# Fitting a nanobody to the helices of a UPF0122 protein

A leucine sits on a helix of the UPF0122 protein BM613_09180 from Sulfoacidibacillus, its greasy side chain right next to a lysine. That protein is our target, and the second binding loop (CDR2) of a 113-residue nanobody gathers around this spot.

The target: MNAPWNTLETHLLFDYYGALLTERQQKVLAMRLFDDLSLTEVAQELEITRQAVHDLFHRTVEQLKDYEQKLGLIAADRRRKKILDELIERLRKEFSVTEEILEALRDVMQG

The starting binder: DVQLVESGGGLVQPGGSLRLSCAASESISRFKLMAWYRQGPGEQRELVAVISDGGRTAYADSVKGRFTISRDNAKNMVYLLMSNLRPEDTAVYYCNRGPYEPWGQGTQVTVSS

The two are predicted to dock like this:
């Protein structure tokens, strides 16, 4: 079970918007989310107080949520993925397209 | 790699307006986010405005209501319309996606009476 700060939502927010954060914000989030460091461990690494780490992390996550509210990239990608999945299923059923070709199309479209 | 070239800066009086341009060497429709940053004298570079590929925007509190970011995918351009400029807006302005991407030379904006 992930701790309250280390959720799928927070990882997605960081993945989509992390590039907009300052270097210090990125470092705090990476330590907490990917290295699973405690507040005390991050505080020691950054040479700041545990409370400062807590406050910075919380404000940064709220900033990321605000970016998603304003910019909507996660929501847009979920909608596009849904449409793509429906199209691929139709191509498979109606045109007998091979799985090899469908996989190539998915790779091109997603990235 | 994408080259981004900033232009349109200059000297302007307080309360004035400027329109900055950012020309990209390839299609900007590929970029989910494009942003303007600025760096004042002796200051760290800060995010000013960001625009998504869908045209949604976000702004730093210090410029909200005065600056407008826009993009023209057909011309591979990103713009920053700055109005009601203040001396505190004096900075070199950069177009980029994030603080670790290669920076261009930027365009100087000077707001002085």
């Amino acid at each position: 079970m992930n701790a309250p700060w280390n959720t799928l939502e927070t990882h997605l927010l960081f993945d989509y918007y992390g590039a907009l954060l300052t270097e210090r914000q990125q470092k705090v989030l990476a330590m907490r989310l990917f290295d699973d460091l405690s507040l005390t461990e991050v505080a020691q690494e950054l040479e700041i107080t545990r409370q400062a780490v807590h406050d910075l992390f919380h404000r940064t996550v709220e900033q990321l949520k605000d970016y998603e509210q304003k910019l909507g990239l996660i929501a847009a990608d979920r909608r596009r993925k849904k449409i793509l999945d429906e199209l691929i299923e139709r191509l498979r059923k109606e045109f007998s397209v091979t799985e090899e070709i469908l996989e190539a199309l998915r790779d091109v479209m997603q990235g | 790699d994408v080259q981004l070239v900033e232009s349109g800066g200059g000297l302007v009086q307080p309360g004035g307006s400027l329109r900055l341009s950012c020309a990209a060497s390839e299609s900007i429709s590929r970029f989910k986010l494009m942003a303007w940053y600025r760096q004042g004298p002796g200051e760290q570079r800060e995010l000013v405005a960001v625009i998504s590929d869908g045209g949604r925007t976000a702004y730093a509190d210090s410029v909200k209501g005065r600056f407008t970011i826009s993009r023209d995918n057909a011309k591979n351009m990103v713009y920053l319309l700055m109005s009601n400029l203040r001396p505190e807006d004096t900075a070199v302005y950069y177009c980029n996606r994030g603080p670790y991407e290669p920076w261009g030379q930027g365009t100087q904006v000077t707001v002085s009476s």

Every structure and every effect on binding here is computed, not measured. Numbering runs sequentially along each chain and follows no antibody scheme.

The leucine is target Leu71, and the binder's Val50, Ser52, Arg56 and Ala58 rest against it. From CDR1, Leu33 meets target Tyr17, Leu20 and Leu73, while Lys32 pairs with target Asp77. CDR3 lies along target Ala19, Glu23 and Gln26. Each round mutates the running best, initially the starting binder.

## Round 1: Positions 52 and 98

The binder bearing isoleucine in place of both Ser52 and Gly98 is predicted to stick to the target worse than the running best. Ser52 lies against target Leu71, and Gly98 in CDR3 grazes target Ala19. The variant has no reliable placement, perhaps because branched side chains crowd these spots.

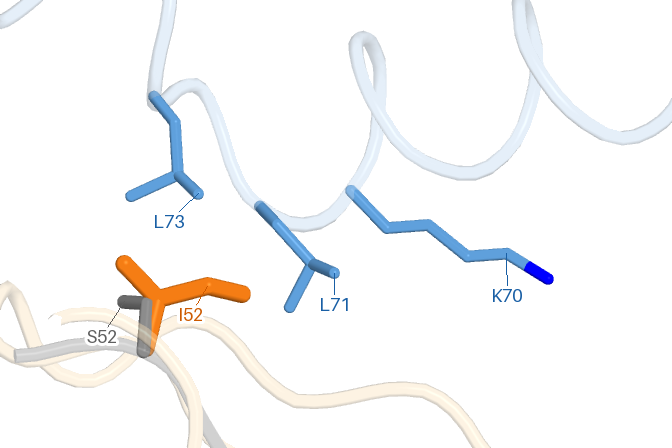
Isoleucine (orange) in place of Ser52 (gray), overlaid on the earlier pose, with target Lys70, Leu71 and Leu73 in blue. Each close-up shows one of several predicted models, with close polar atoms joined by dashes; the text counts only contacts that most of the models share.

## Round 2: Positions 53 and 99

Relative to the running best, asparagine in place of Asp53 and glutamine in place of Pro99 make the modelled interaction neither stronger nor weaker. Position 53 skims target Leu73 either way. Proline rests on target Ala19, whereas glutamine makes a backbone-to-backbone hydrogen bond with it and also bonds to the backbone of target Leu21. The binder's Tyr100 trades packing on target Glu23 for Ala19. The new bonds bring no clear net benefit, and neither mutation is kept.

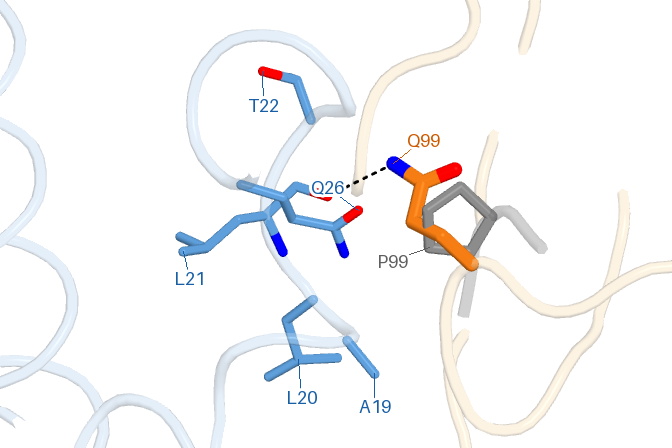
Glutamine in place of Pro99, beside target Ala19, Leu20 and Leu21.

## Round 3: Positions 32 and 98

As I read the prediction, asparagine in place of Lys32 with leucine in place of Gly98 is a loss for binding. Lys32 leans on target Leu73 and forms a salt bridge with Asp77, which a short, neutral asparagine cannot do. No dependable pose emerges, and crowding near target Ala19 by the new leucine could also be responsible.

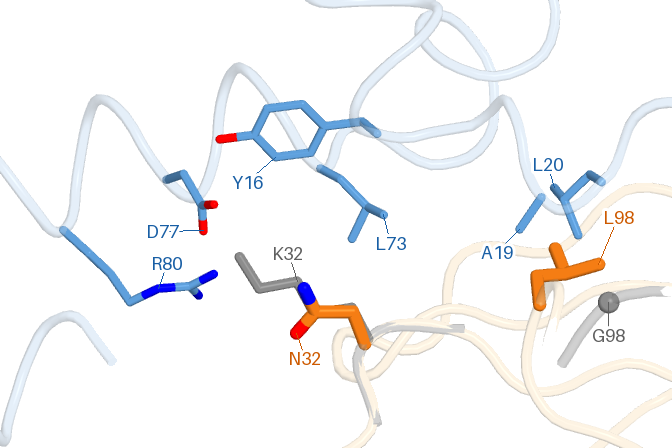
Asparagine in place of Lys32 and leucine in place of Gly98, overlaid on the earlier pose near target Ala19, Leu73 and Asp77.

## Round 4: Positions 32 and 56

The computed effect of arginine in place of Lys32 and asparagine in place of Arg56, judged against the running best, is an improvement. Arg32 keeps the contacts with target Leu73 and Asp77 without lysine's close approach to the positive target Arg80. Arg56 bonded to the backbone of target Gln69 and Lys70; Asn56 bonds to that of Leu71 and no longer presses on Lys70.

Either mutation may ease repulsion between positive charges. Both carry forward.

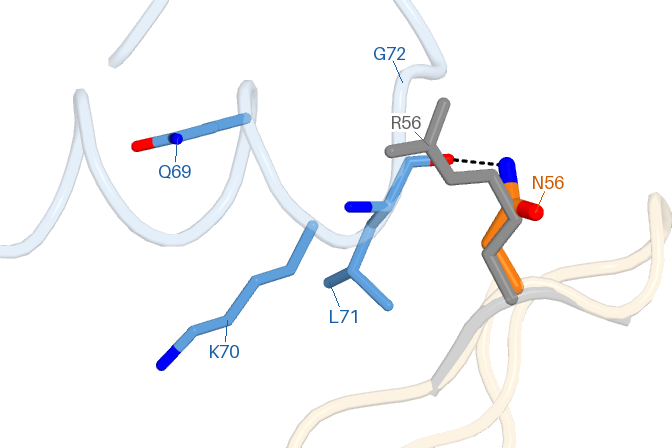
Asparagine in place of Arg56, with target Gln69, Lys70 and Leu71.

## Round 5: Positions 53 and 56

Bottom line on glycine in place of Asp53 and aspartate in place of Asn56: much poorer predicted binding. Asn56 hydrogen-bonds to the backbone of target Leu71, and aspartate's side chain has no hydrogen to donate. Asp53 hardly reaches target Leu73, but glycine might loosen the loop. Without a trustworthy pose, both ideas remain guesses.

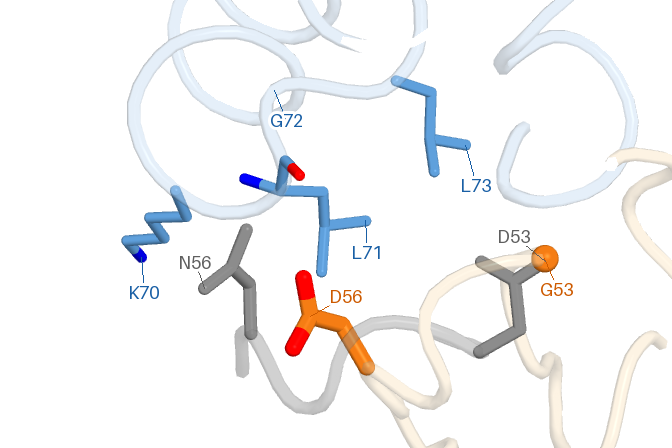
Aspartate in place of Asn56 and glycine in place of Asp53, near target Leu71 and Leu73.

## Round 6: Positions 50 and 57

The binder bearing phenylalanine in place of Val50 and tyrosine in place of Thr57 is expected to stick far worse than the running best. Val50 nestles against target Leu20 and Leu71, while Thr57 only brushes target Lys70 and Leu71. The variant finds no convincing fit, possibly because a ring overfills the valine's space.

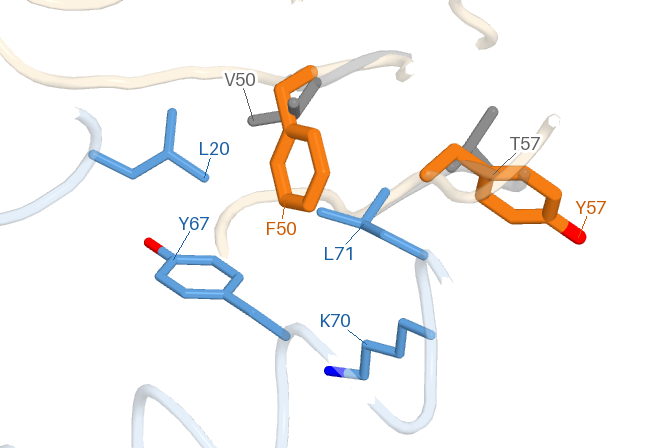
Phenylalanine in place of Val50 and tyrosine in place of Thr57, superimposed on the earlier pose by target Leu20, Lys70 and Leu71.

## Round 7: Positions 33 and 52

Relative to the running best, phenylalanine in place of Leu33 and tyrosine in place of Ser52 make the predicted interaction far weaker. Leu33 sits in the hydrophobic patch of target Tyr17, Leu20 and Leu73, and Ser52 now just grazes target Leu71 and Leu73. The pose becomes uncertain. Aromatic rings suit a greasy surface chemically, so size or shape seems the likelier problem.

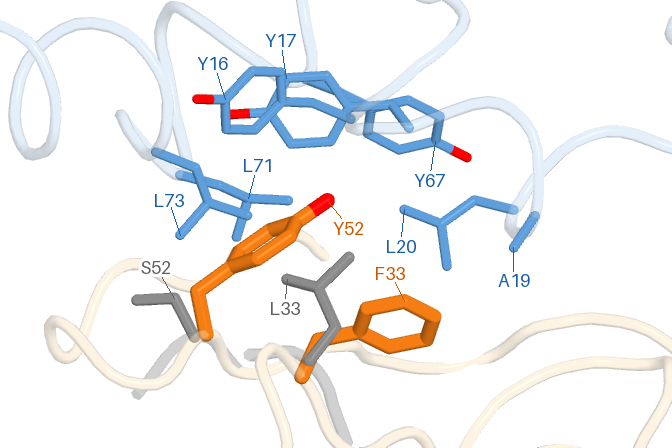
Phenylalanine in place of Leu33 and tyrosine in place of Ser52, laid onto the earlier pose among target Tyr17, Leu20, Leu71 and Leu73.

## Round 8: Positions 32 and 100

The way I see it, tyrosine in place of Arg32 with methionine in place of Tyr100 is a large loss for modelled binding. Position 32 gives up the charge that pairs with target Asp77. Position 100 gives up a residue that lies along target Glu23 and Gln26 and bonds to the Glu23 backbone. Either could explain why no clear pose remains.

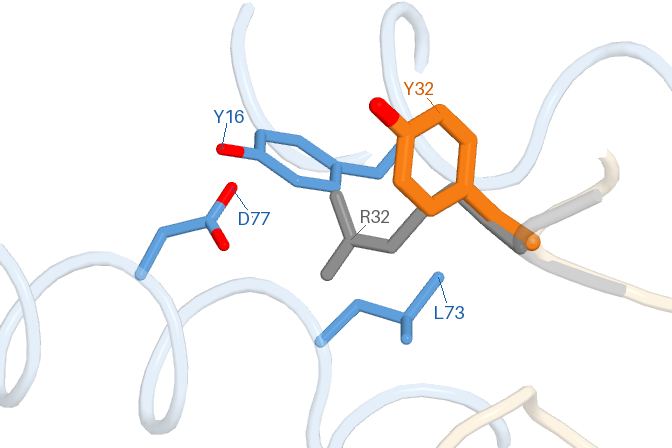
Tyrosine in place of Arg32, overlaid on the earlier pose beside target Tyr16, Leu73 and Asp77.

## Round 9: Positions 52 and 100

The predicted effect of phenylalanine in place of Ser52 and histidine in place of Tyr100 is a steep reduction in binding. The variant cannot be placed reliably. Phenylalanine may jam against target Leu71 and Leu73, and the shorter histidine may miss tyrosine's contacts with target Glu23 and Gln26.

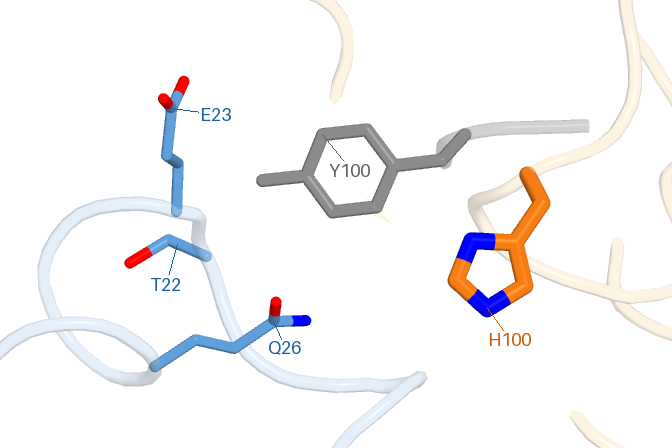
Histidine in place of Tyr100, set on the earlier pose with target Thr22, Glu23 and Gln26.

## Round 10: Positions 33 and 52

Bottom line on alanine in place of Leu33 and arginine in place of Ser52: far poorer computed binding. Alanine probably falls short of target Tyr17, Leu20 and Leu73, while arginine brings a long, charged chain toward target Leu71. There is no credible pose to tell these explanations apart.

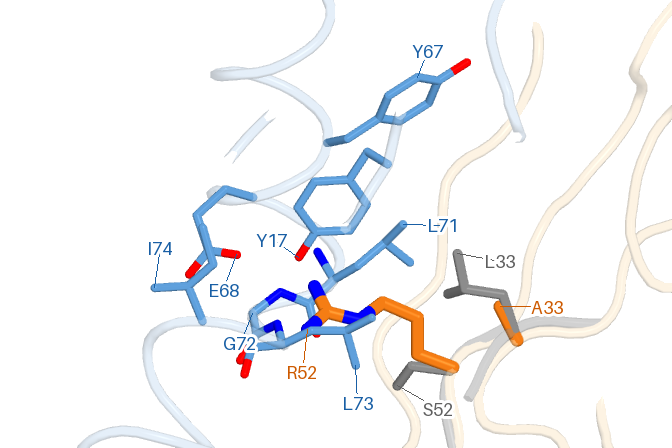
Alanine in place of Leu33 and arginine in place of Ser52, overlaid on the earlier pose near target Tyr17, Leu71 and Leu73.

## Round 11: Positions 32 and 33

The binder bearing valine in place of Arg32 and phenylalanine in place of Leu33 is predicted to stick much worse than the running best. Both original residues touch target Leu73. Valine cannot make the salt bridge to target Asp77, and a rigid ring may fit poorly where leucine sat. The variant's position is left unresolved.

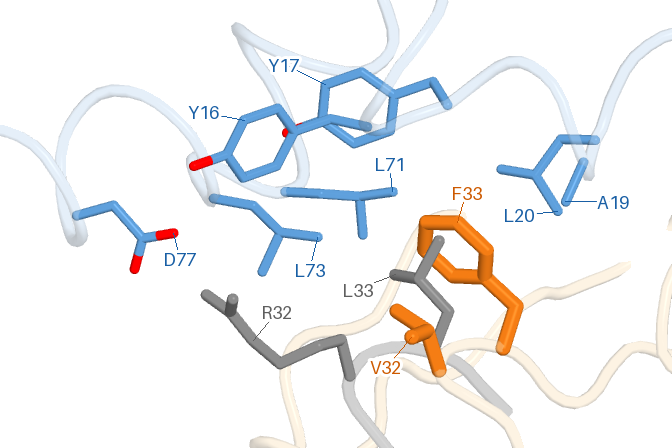
Phenylalanine in place of Leu33 and valine in place of Arg32, with target Tyr17, Leu20, Leu73 and Asp77.

## Round 12: Positions 32 and 99

Relative to the running best, lysine in place of Arg32 and asparagine in place of Pro99 make the modelled interaction stronger. Lysine keeps the bridge to target Asp77 but again sits near target Arg80. Asn99, which has the backbone NH that proline lacks, bonds backbone to backbone with target Ala19 and also reaches the Leu21 backbone. The binder's Tyr100 shifts its packing from target Glu23 to Ala19.

These bonds plausibly help, although glutamine made them in round 2, alongside a different mutation, with no gain. The contacts don't explain the difference. Both mutations carry forward.

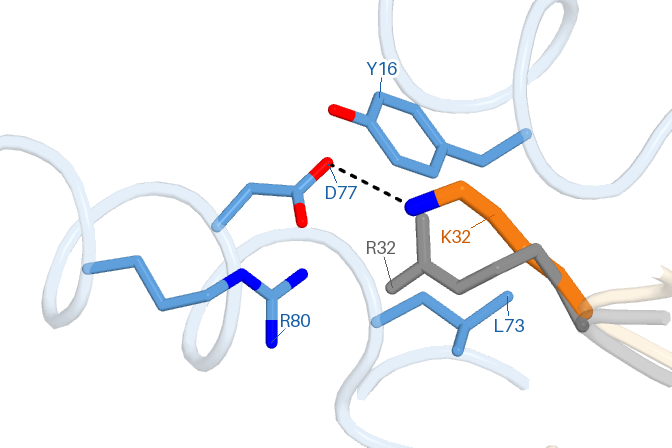
Lysine in place of Arg32, near target Leu73, Asp77 and Arg80.

## Round 13: Positions 33 and 53

As I read it, tryptophan in place of Leu33 with glycine in place of Asp53 is a heavy loss for predicted binding. No firm pose appears. Tryptophan may be too big for leucine's seat on target Tyr17, Leu20 and Leu73, though glycine at 53 also featured in the round 5 loss.

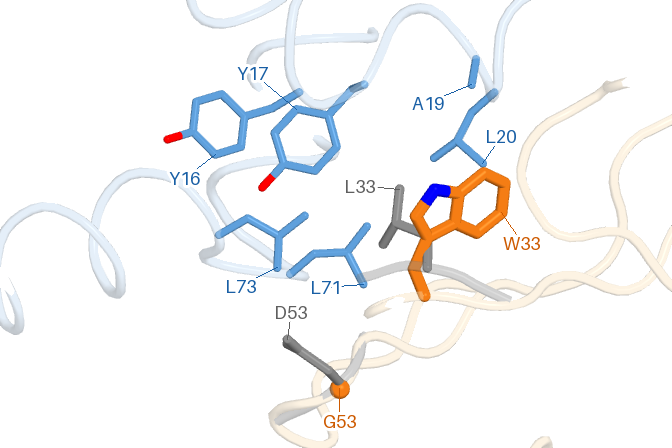
Tryptophan in place of Leu33 and glycine in place of Asp53, superimposed on the earlier pose by target Tyr17, Leu20 and Leu73.

## Round 14: Positions 33 and 57

The computed effect of glutamine in place of Leu33 and alanine in place of Thr57 is a large reduction in binding. Glutamine is near leucine in size, but brings a polar amide to the hydrophobic patch. Since Thr57 only skims target Lys70 and Leu71, I suspect the glutamine, though the pose is too uncertain to check.

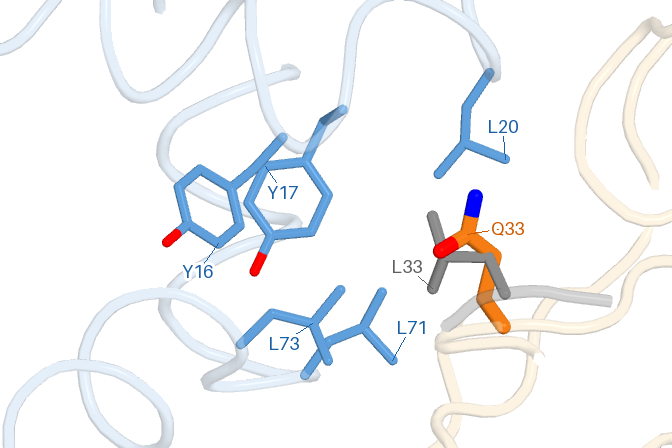
Glutamine in place of Leu33, among target Tyr17, Leu20 and Leu73.

## Round 15: Positions 52 and 99

Bottom line on arginine in place of Ser52 and lysine in place of Asn99: much poorer expected binding. Arginine again puts bulk and charge beside target Leu71 and Leu73, and lysine may disturb the backbone bonds to target Ala19 and Leu21. The variant has no well-defined placement.

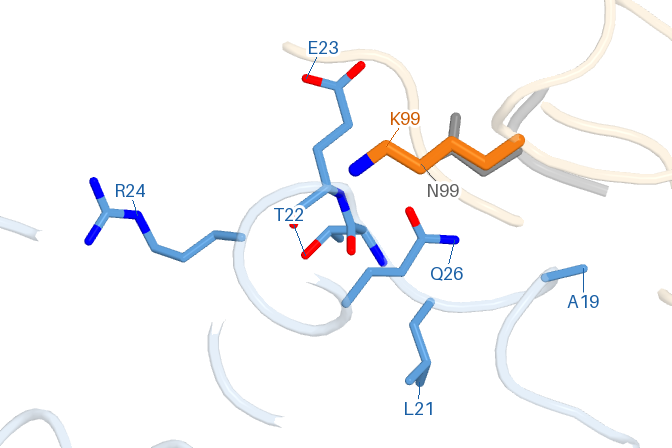
Lysine in place of Asn99, laid onto the earlier pose near target Ala19, Leu21 and Glu23.

## Round 16: Positions 58 and 99

The binder bearing valine in place of Ala58 and histidine in place of Asn99 is predicted to stick about as well as the running best. Valine adds target Tyr67 to alanine's contacts with Lys70 and Leu71. Histidine keeps the backbone bond to target Ala19 but swaps the Leu21 bond for packing against Leu21 and Thr22. Gains and losses may cancel, and neither mutation is kept.

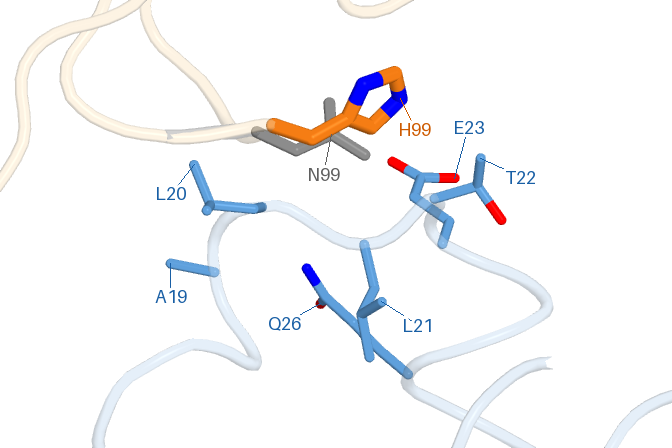
Histidine in place of Asn99, with target Ala19, Leu21 and Thr22.

## Round 17: Positions 33 and 52

Relative to the running best, isoleucine in place of Leu33 and asparagine in place of Ser52 make the computed interaction far weaker. Isoleucine, branched closer to the backbone, holds target Leu20 but loses Tyr17 and Leu73. Asn52 bonds to the target Leu71 backbone and touches Leu73.

Meanwhile the binder shifts: Asn56 loses its hold on target Leu71, and Asn99 its bond to target Ala19. Even modest mutations here can apparently cost contacts across the interface.

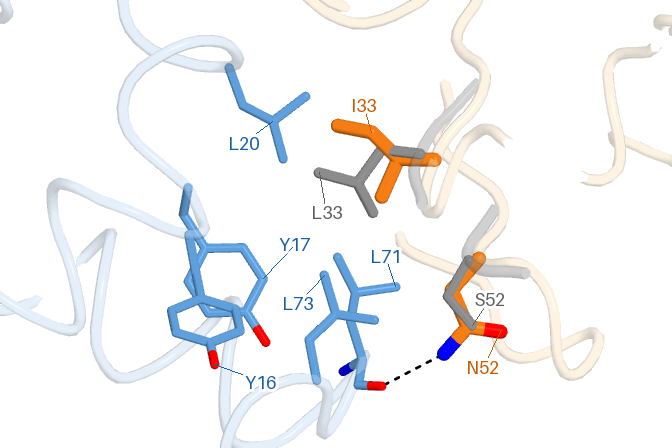
Isoleucine in place of Leu33 and asparagine in place of Ser52, with target Tyr17, Leu20, Leu71 and Leu73.

## Round 18: Positions 32 and 58

The way I see it, arginine in place of Lys32 with tryptophan in place of Ala58 is a gain for predicted binding. Tryptophan keeps alanine's contacts with target Lys70 and Leu71, spreads onto Asp66 and Tyr67, and hydrogen-bonds to Asp66. A broad ring with an NH donor seems well matched to this partly greasy, partly acidic surface.

Arginine retains target Leu73 and Asp77 while avoiding the close approach to Arg80, so it may share the credit. Both mutations are kept.

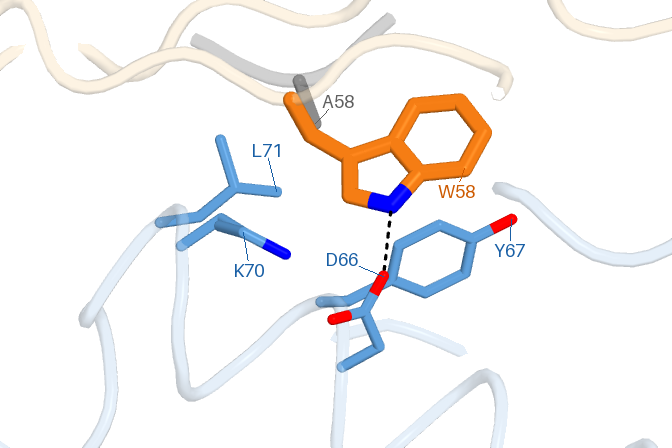
Tryptophan in place of Ala58, against target Asp66, Tyr67, Lys70 and Leu71.

## The resulting design

The best design overall comes from round 18: DVQLVESGGGLVQPGGSLRLSCAASESISRFRLMAWYRQGPGEQRELVAVISDGGNTWYADSVKGRFTISRDNAKNMVYLLMSNLRPEDTAVYYCNRGNYEPWGQGTQVTVSS

It carries arginine in place of Lys32, asparagine in place of both Arg56 and Pro99, and tryptophan in place of Ala58. It is predicted to bind far better than the starting binder, with a confidently modelled interface.

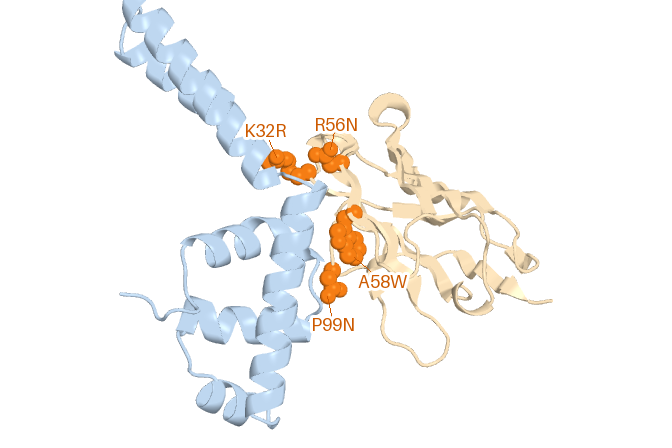
The whole final complex, with the target pale blue, the binder pale orange and the side chains that differ from the start as orange spheres.

## What this target wants

The predictions favor a snug aliphatic center: binder Leu33 on target Tyr17, Leu20 and Leu73, binder Val50 on target Leu20 and Leu71, and a small serine at 52. Every variant altering one of these fares worse, though mutations always come in pairs, so individual roles are inferred. The binder's framework Leu47, never varied, adds packing on target Tyr67.

The gains lie around that center. The predictions favor a positive side chain at binder position 32 for target Asp77, asparagines at 56 and 99 to bond with the target's backbone, and tryptophan at 58 to cover target Asp66 and Tyr67. Binder Tyr100 looks worth keeping too.

They argue against removing the charge at 32, resizing or reshaping Leu33 or making it polar, and adding bulk at 50 or 52. Glycine at 53, aspartate at 56, replacements for Thr57 and large side chains at 98 appear only in designs predicted to bind worse, so treat those with caution as well.